# Reading a Helical Binder Against FliT

The target is the flagellar protein FliT from Gammaproteobacteria, a chaperone for the protein that caps the flagellar filament. The binder is a 78-residue minibinder.

Target sequence: MPSRQQHWEAIVALSRRMQSLAREGQWDEVTALELQRRNDMEAFFSRQVTADEAEFIAEGIREVMDLDRETMVRCAAAREETGKQAGVVHQGRRMEAAYNGNR

Starting binder sequence: MENQFDILSELERILQIASMMFARVIESLIRNVEEAEESGDDDEDDDEEAEKLLEILEEVAQAFEVYTQQAIPPPPLQ

Computed backbone of the complex, before any changes:
Amino acid sequence: MPSRQQHWEAIVALSRRMQSLAREGQWDEVTALELQRRNDMEAFFSRQVTADEAEFIAEGIREVMDLDRETMVRCAAAREETGKQAGVVHQGRRMEAAYNGNR
Amino acid sequence: MENQFDILSELERILQIASMMFARVIESLIRNVEEAEESGDDDEDDDEEAEKLLEILEEVAQAFEVYTQQAIPPPPLQ
């Protein structure tokens, strides 16, 4: 049975995996891990946090902020690059067959 | 299935929301420590421990404010 700290460290580890996957451009996997992290955080914080937990949670949040910042920077760069490619070749393709956009 | 641009746009928005959630967690931790300090009956010992915890939490909160300002441009001057 993982302790509260081990549970929290697993959440932080998800963020490290997200950053690693972002470096490899595997954005579908980053999105899947973020959903898993979100669910784990909801479960973790469904219990009130005690004072003796505050330090390791706060330190983990600091690390996650740094990790998520790099992931977000890479995500924004990839989105911008994809937009350039889409602007050049985007709309002559099978997108009309899907007709999701109704446009 | 969805195009890459839409996936990346959604992920960026989700990460911004996660950052706001972390800020709320930090605020909640500060409140919990402050409430325990107020209700404590032996505040000499708990006072020192609570001050150390508040110091750590405030440092993280400051780091978060800087991070948020860098990720979200400040409002226009004027």
């Amino acid at each position: 049975m993982p302790s509260r700290q081990q549970h929290w460290e697993a959440i932080v580890a998800l963020s490290r995996r997200m950053q690693s996957l972002a470096r490899e451009g595997q954005w579908d996997e980053v999105t899947a891990l973020e959903l898993q992290r979100r669910n784990d955080m909801e479960a973790f914080f469904s219990r009130q946090v005690t004072a003796d937990e505050a330090e390791f949670i706060a330190e983990g949040i600091r690390e996650v902020m740094d990790l998520d910042r790099e992931t977000m920077v890479r995500c924004a760069a990839a989105r911008e690059e994809t937009g350039k490619q889409a602007g050049v070749v985007h709309q002559g393709r099978r997108m009309e067959a899907a007709y999701n956009g109704n446009r | 299935m969805e195009n890459q641009f839409d996936i990346l746009s959604e992920l960026e928005r989700i990460l911004q929301i996660a950052s706001m959630m972390f800020a709320r967690v930090i605020e909640s931790l500060i409140r919990n420590v402050e409430e325990a300090e107020e209700s404590g009956d032996d505040d000499e010992d708990d006072d020192e421990e609570a001050e150390k915890l508040l110091e750590i939490l405030e440092e993280v909160a400051q780091a978060f404010e800087v991070y948020t300002q860098q990720a979200i441009p400040p409002p226009p001057l004027q």

The structures and binding effects described here may be plausible, but all of them were computed and none was measured.

The site on FliT is mostly helical. A greasy stretch runs from the target's W27, V30 and C75 past M41, I61 and V64 to A54, I57 and A58, with charged residues such as E34, E55, R62, R69 and R79 around it. The binder's helix 1 supplied most of the modelled contacts, including L8, L11, F22 and L29. Helix 2 added others, among them L53, F64 and Y67. In each round, mutations were made to the template, meaning the best design so far, which was replaced only when a variant ranked higher.

## The R79 edge and the V49 loop

Round 1 combined S9T and N32I, both on helix 1. The pair was predicted to bind more tightly than the template, and both mutations were carried forward. S9 had made only slight contact with the target's R79, while T9 formed a hydrogen bond to it. N32 had hydrogen-bonded to the backbone of V49; I32 instead packed against V49 and A51. A greasy side chain probably suits that spot, though the pair does not show which mutation mattered more.

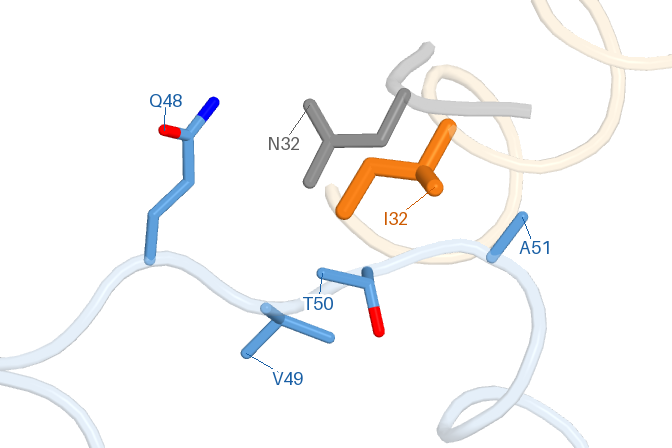
Close-up of N32I, with the old side chain gray, the new one orange and the target's Q48, V49, T50 and A51 blue. These views use one predicted model apiece and draw its polar contacts as dashes; only those that persist from model to model count as bonds in the text.

## The W27 groove and R69

Round 2 paired L11Y on helix 1 with Y67Q on helix 2. This variant ranked lower than the template. L11 had packed on W27, V30, T31 and C75; Y11 kept W27, V30 and C75 and reached M18, E34 and T71 as well. Y67 had packed on M65 and R69 and hydrogen-bonded to R69, whereas Q67 only grazed that area. The wider reach of Y11 does not explain the drop, and the loss at 67 may have contributed.

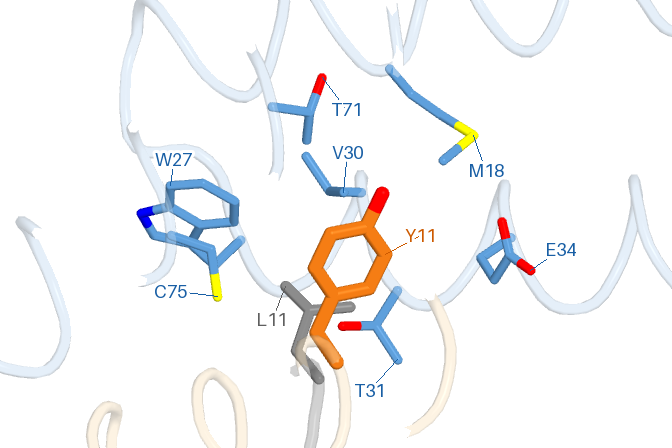
Close-up of L11Y with the target's M18, W27, V30, T31, E34, T71 and C75.

Round 3 tried a gentler pair at the same positions, L11I and Y67F. Computed binding was essentially unchanged, so the template stayed. I11 still packed on W27, V30 and C75, losing only T31. F67 kept its packing on M65 and R69 but, lacking the hydroxyl, lost the hydrogen bond. That bond may therefore add little.

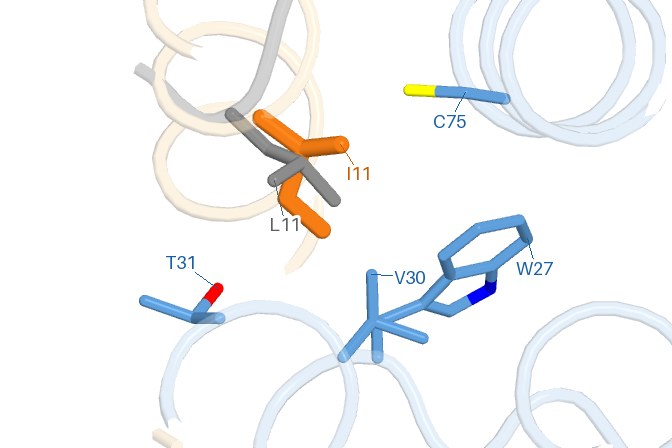
Close-up of L11I with the target's W27, V30, T31 and C75.

## The E55 border and the turns of helix 1

Round 4 brought L53R and A63S, both on helix 2. The variant ranked level with the template. L53 had packed on A54 and E55, while R53 made only light contact with A51, D52 and E55. A63 had packed on M65, and S63 merely brushed it. Arginine's positive charge is compatible with the acidic D52 and E55, which may have offset the lost packing.

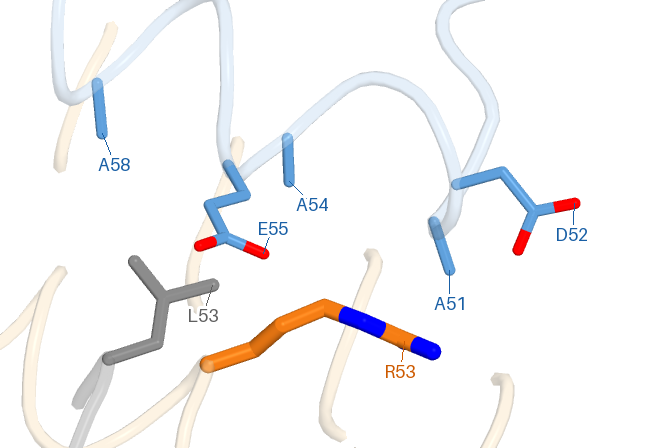
Close-up of L53R with the target's A51, D52, A54, E55 and A58.

Round 5 changed two leucines of helix 1, L8E and L15T. The result was predicted to bind far more weakly. L8 had packed on W27, C75, A78 and R79, and L15 on M72. The model could not place the variant with confidence, so its new contacts cannot be read. A likely reason is that glutamate put a charge into a greasy patch, but L15T changed too.

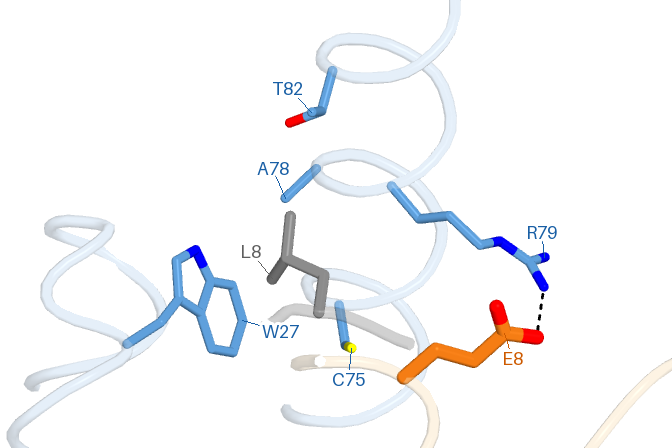
Close-up of L8E with the target's W27, C75, A78, R79 and T82.

Round 6 joined F5Y on helix 1 with A63V on helix 2. The modelled interface neither improved nor deteriorated. Y5 kept F5's packing on R79, T82 and G83 and added a hydrogen bond to R79; V63 still packed on M65. The two side chains at position 5 are alike in size and aromaticity, which probably explains the small effect.

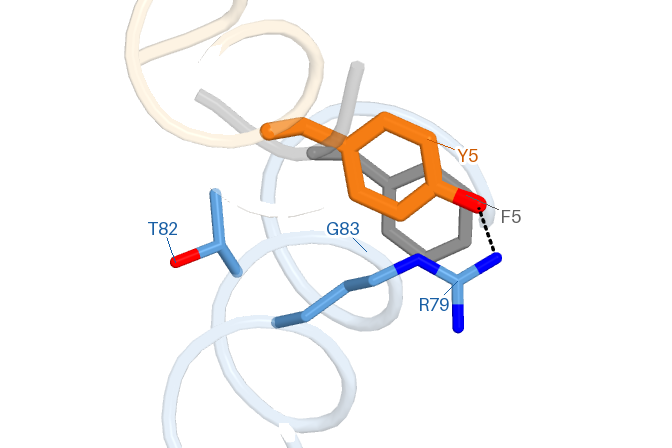
Close-up of F5Y with the target's R79, T82 and G83.

Round 7 tested Q16R and L53Q. Again, computed binding stayed put. Position 16 made only light contact with M72, as glutamine or as arginine. Q53 gave up L53's packing on A54 and E55 for a slight touch on A51. Both positions seem to lie where the target asks for little.

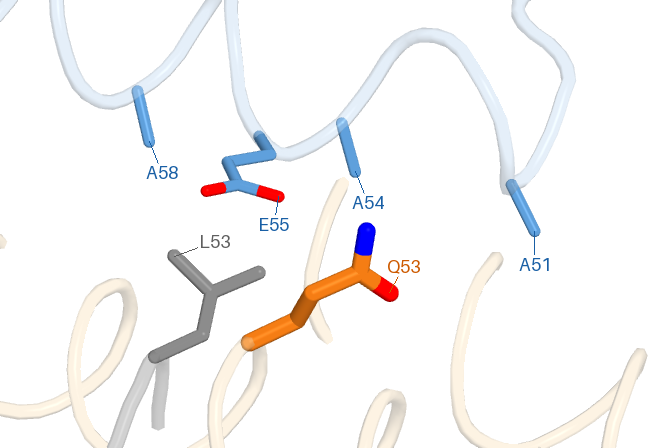
Close-up of L53Q with the target's A51, A54, E55 and A58.

Round 8 shortened two side chains with E12D and L53A. There was no real change in rank. E12 had packed on C75 and A76 and formed a salt bridge with R79, yet D12 only skimmed C75. A53 lightly touched A54 and E55. Aspartate keeps the negative charge but is shorter, which may be why the salt bridge was lost, apparently at little cost.

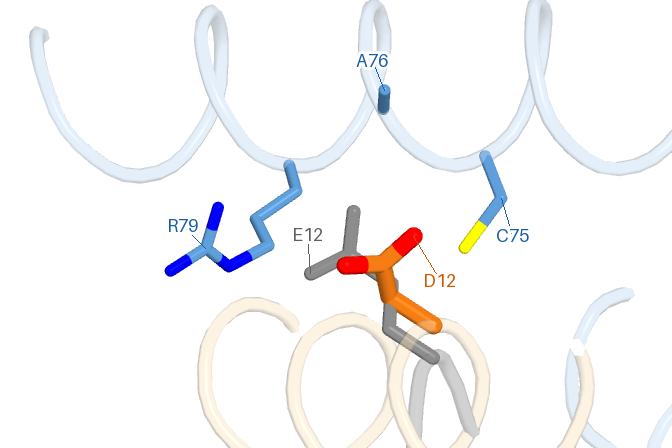
Close-up of E12D with the target's C75, A76 and R79.

## From W27 down to A58

Round 9 put isoleucine at two leucine positions of helix 1, L11I and L29I. The variant was predicted to bind more weakly. I11 again kept W27, V30 and C75 without T31. L29 had packed on A54, I57 and A58, and I29 lost A58. Since L11I had come through round 3 without a drop, the branched side chain at 29 is the likelier cause, though not a proven one.

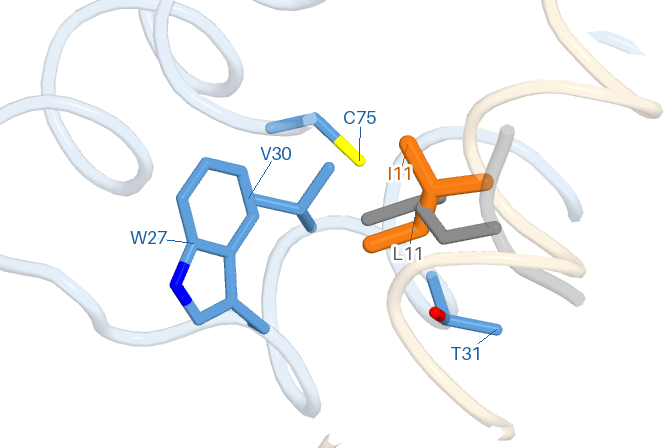
Close-up of L11I with the target's W27, V30, T31 and C75.

Round 10 combined L29G with Y67D. Computed binding went down by a large margin. The template's L29 had packed on A54, I57 and A58, and its Y67 on M65 and R69, but the variant had no dependable modelled position from which to read replacements. Glycine has no side chain to fill leucine's place, a probable part of the loss.

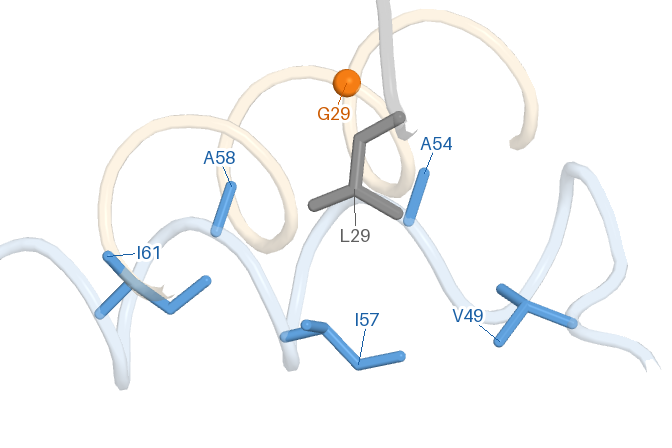
Close-up of L29G, the variant laid onto the earlier design's pose, with the target's V49, A54, I57, A58 and I61.

Round 11 moved to the start of helix 1 with Q4T and E12W. The variant ranked about equal to the template. T4 packed on T82 just as Q4 had. W12 lost the salt bridge with R79 but packed on M72, C75 and A76. Its large aromatic surface may have made up for the missing charge pair.

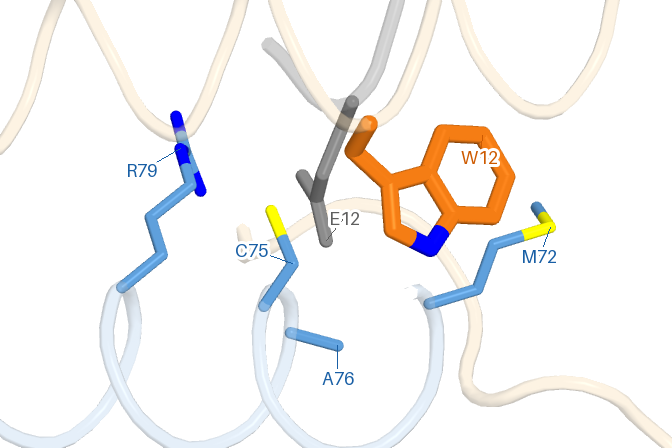
Close-up of E12W with the target's M72, C75, A76 and R79.

## The M41 and V64 pocket

Round 12 introduced F22G on helix 1 and A63I on helix 2. The modelled interface deteriorated. F22 had packed on R37, M41, I61 and V64; G22 only grazed I61 and M65. I63 had no steady contact with the target, where A63 had packed on M65. Removing the large phenylalanine side chain probably left a greasy pocket poorly filled, although A63I may have played a part.

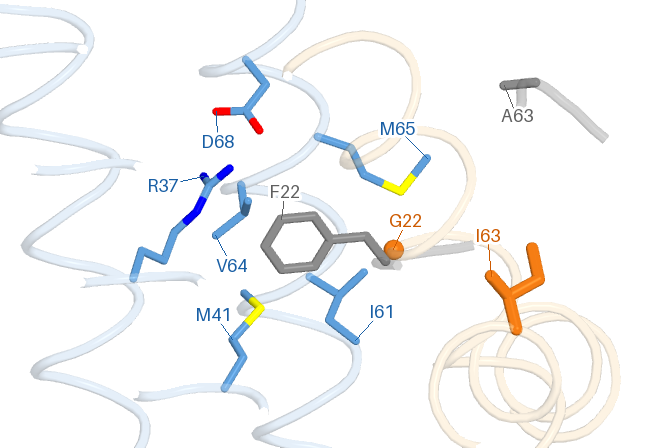
Close-up of F22G and A63I with the target's R37, M41, I61, V64, M65 and D68.

Round 13 returned to the W27 side with L11R and E12Q. This pair ranked far lower. L11 had packed on W27, V30, T31 and C75, while E12 had packed on C75 and A76 and bridged to R79. The variant's placement was too uncertain to give new contacts. A positive charge at 11, among greasy neighbors, is the likelier problem, but the round does not isolate it.

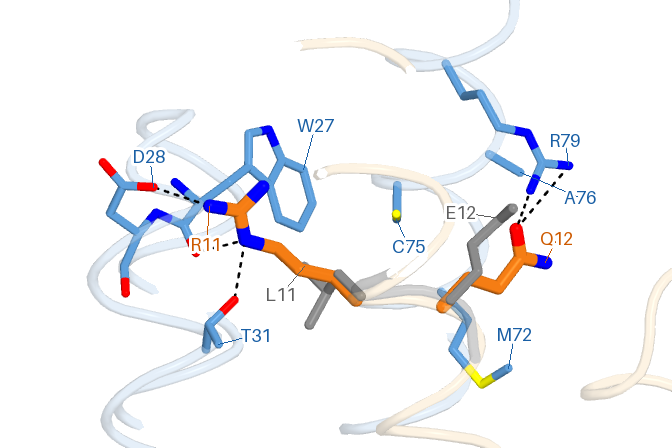
Close-up of L11R and E12Q with the target's W27, D28, T31, M72, C75, A76 and R79.

Round 14 paired F22L with V60W on helix 2. Predicted binding was much the same as before. L22 held on to V64 but lost R37, M41 and I61. W60 packed on A58, I61 and R62, where V60 had only touched M65. The bulky tryptophan may have compensated for the smaller side chain at 22.

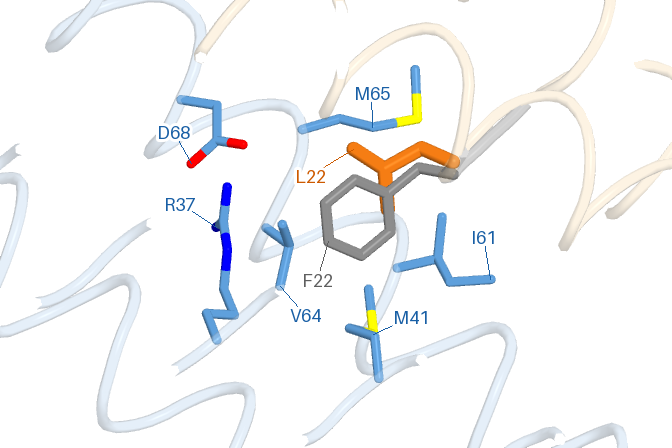
Close-up of F22L with the target's R37, M41, I61, V64, M65 and D68.

Round 15 combined Q16M and L53W. The variant and the template ranked alike. M16 touched M72 as lightly as Q16 had, and W53 packed on the same A54 and E55 as L53. Even a much larger side chain at 53 made no clear difference, consistent with a position at the border.

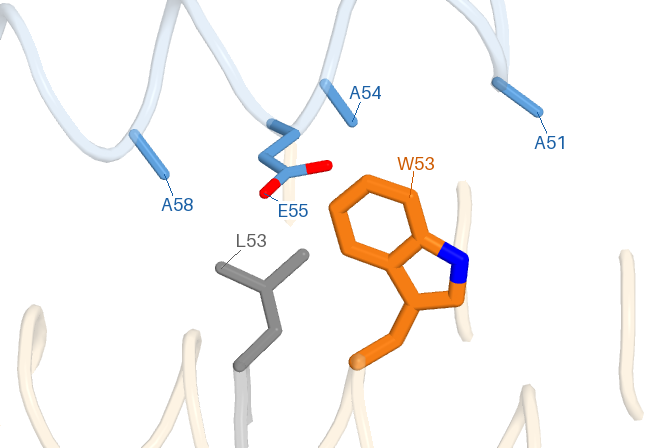
Close-up of L53W with the target's A51, A54, E55 and A58.

Round 16 tried F22M and Y67E. Computed binding did not move noticeably. M22 still packed on M41 and V64, though not on R37 or I61. E67 made only slight contact with M65, losing Y67's hold on R69. Methionine is greasy and fairly large, which probably let it stand in for phenylalanine.

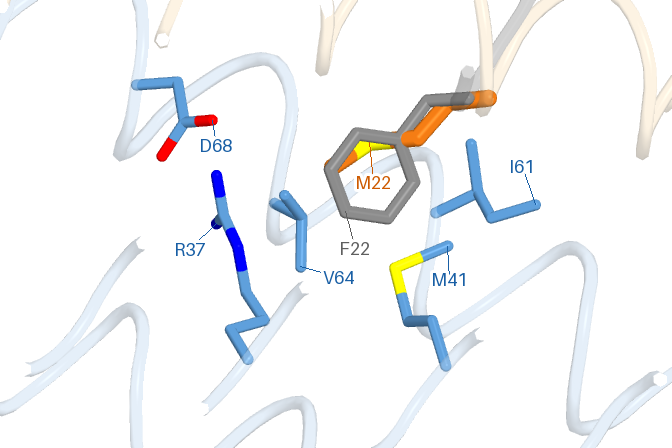
Close-up of F22M with the target's R37, M41, I61, V64 and D68.

## Between E34 and C75

Round 17 set L11I beside I14G, one helical turn apart on helix 1. The pair was predicted to bind far more tightly, and both mutations entered the template. I11 packed on W27, V30, T31 and C75, as L11 had. I14 had packed on E34, while G14 only brushed E34, R37 and R38. Nearby, I17 gained packing on R38, and L15 on D68 and T71. L11I had brought no gain in rounds 3 and 9, so I14G is the likelier source, perhaps by relieving bulk. The contacts do not account for so large a gain.

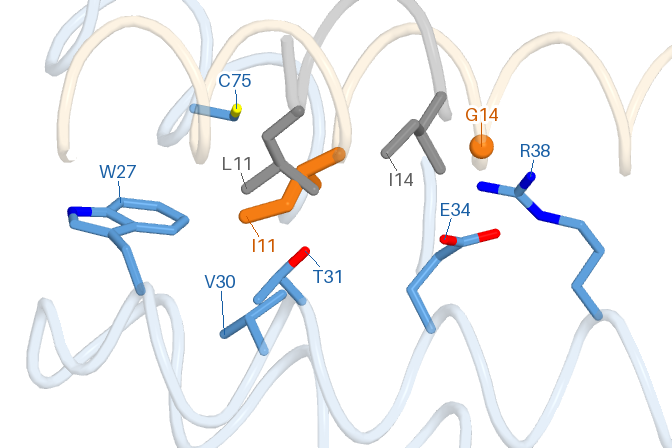
Close-up of L11I and I14G with the target's W27, V30, T31, E34, R38 and C75.

## F22, F64 and their neighbors

Round 18 joined I7T and F22N on helix 1. The variant was predicted to bind far more weakly than the new template. T7 kept I7's packing on W27 but lost T31. F22 had packed on M41, I61, V64 and M65; N22 retained only I61. A polar side chain probably suits this greasy pocket poorly, though I7T may share the blame.

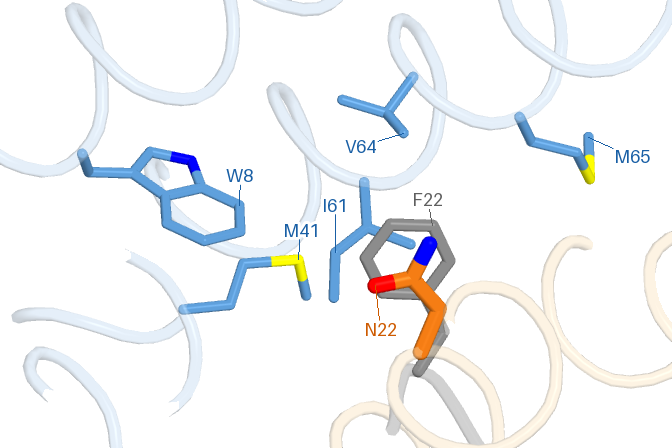
Close-up of F22N with the target's W8, M41, I61, V64 and M65.

Round 19 changed two aromatics of helix 2, F64L and Y67F. It ranked lower. L64 still packed on M65, as F64 had. F67 packed on D68 and R69, where Y67 had packed on M65 and R69. Because Y67F had been neutral in round 3, the loss of the larger aromatic at 64 is the likelier cause, but this remains tentative.

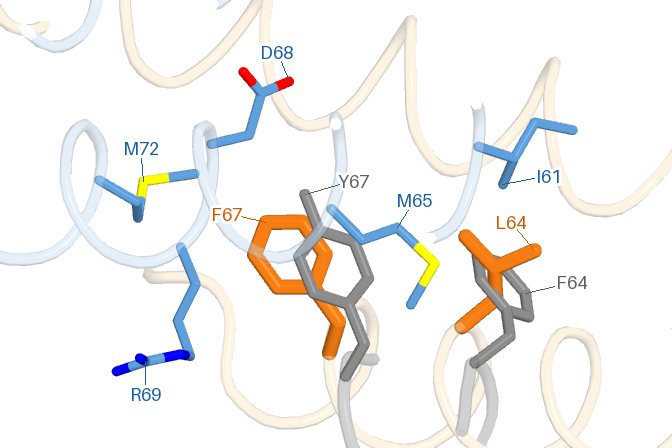
Close-up of Y67F and F64L with the target's I61, M65, D68, R69 and M72.

The best design overall was therefore the one from round 17, carrying S9T, N32I, L11I and I14G. It ranked far above the start.

Final binder sequence: MENQFDILTEIERGLQIASMMFARVIESLIRIVEEAEESGDDDEDDDEEAEKLLEILEEVAQAFEVYTQQAIPPPPLQ

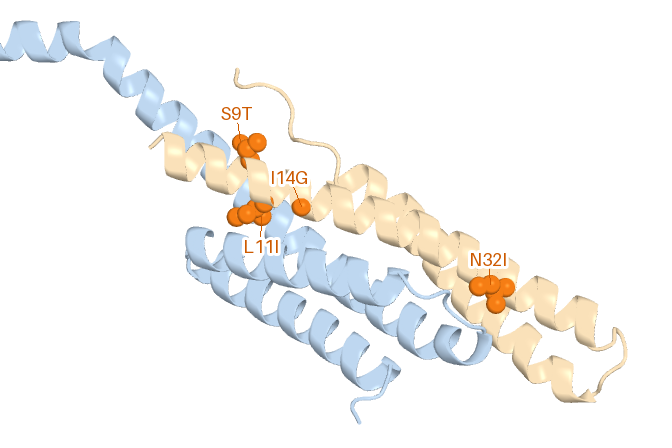
The whole final complex, with the target pale blue, the binder pale orange and the side chains that differ from the start shown as orange spheres.

## What this target wants from a binder

The predictions favor a greasy face along helix 1. Position 11 wants leucine or isoleucine against W27, V30 and C75; arginine and tyrosine there came with losses, each alongside a second mutation. Position 8 also appears to want leucine. Position 22 needs a sizeable greasy side chain for the M41, I61 and V64 pocket: phenylalanine, leucine and methionine all served, while glycine and asparagine appeared in weaker variants. At 29, leucine looks better than isoleucine or glycine.

Near V49 and A51, isoleucine at 32 is favored, with threonine at 9 beside R79, though these two were tested only together. Glycine at 14, near E34, is promising but was never separated from L11I. On helix 2, phenylalanine at 64 seems worth keeping against M65.

Other positions look forgiving. Position 53 accepted arginine, glutamine, alanine and tryptophan, and 16 accepted arginine and methionine. The polar contacts from 12 to R79 and from 67 to R69 could be lost without a clear penalty in some pairs. What the predictions most advise against is placing charged, polar or missing side chains where the binder meets the target's greasy stretch.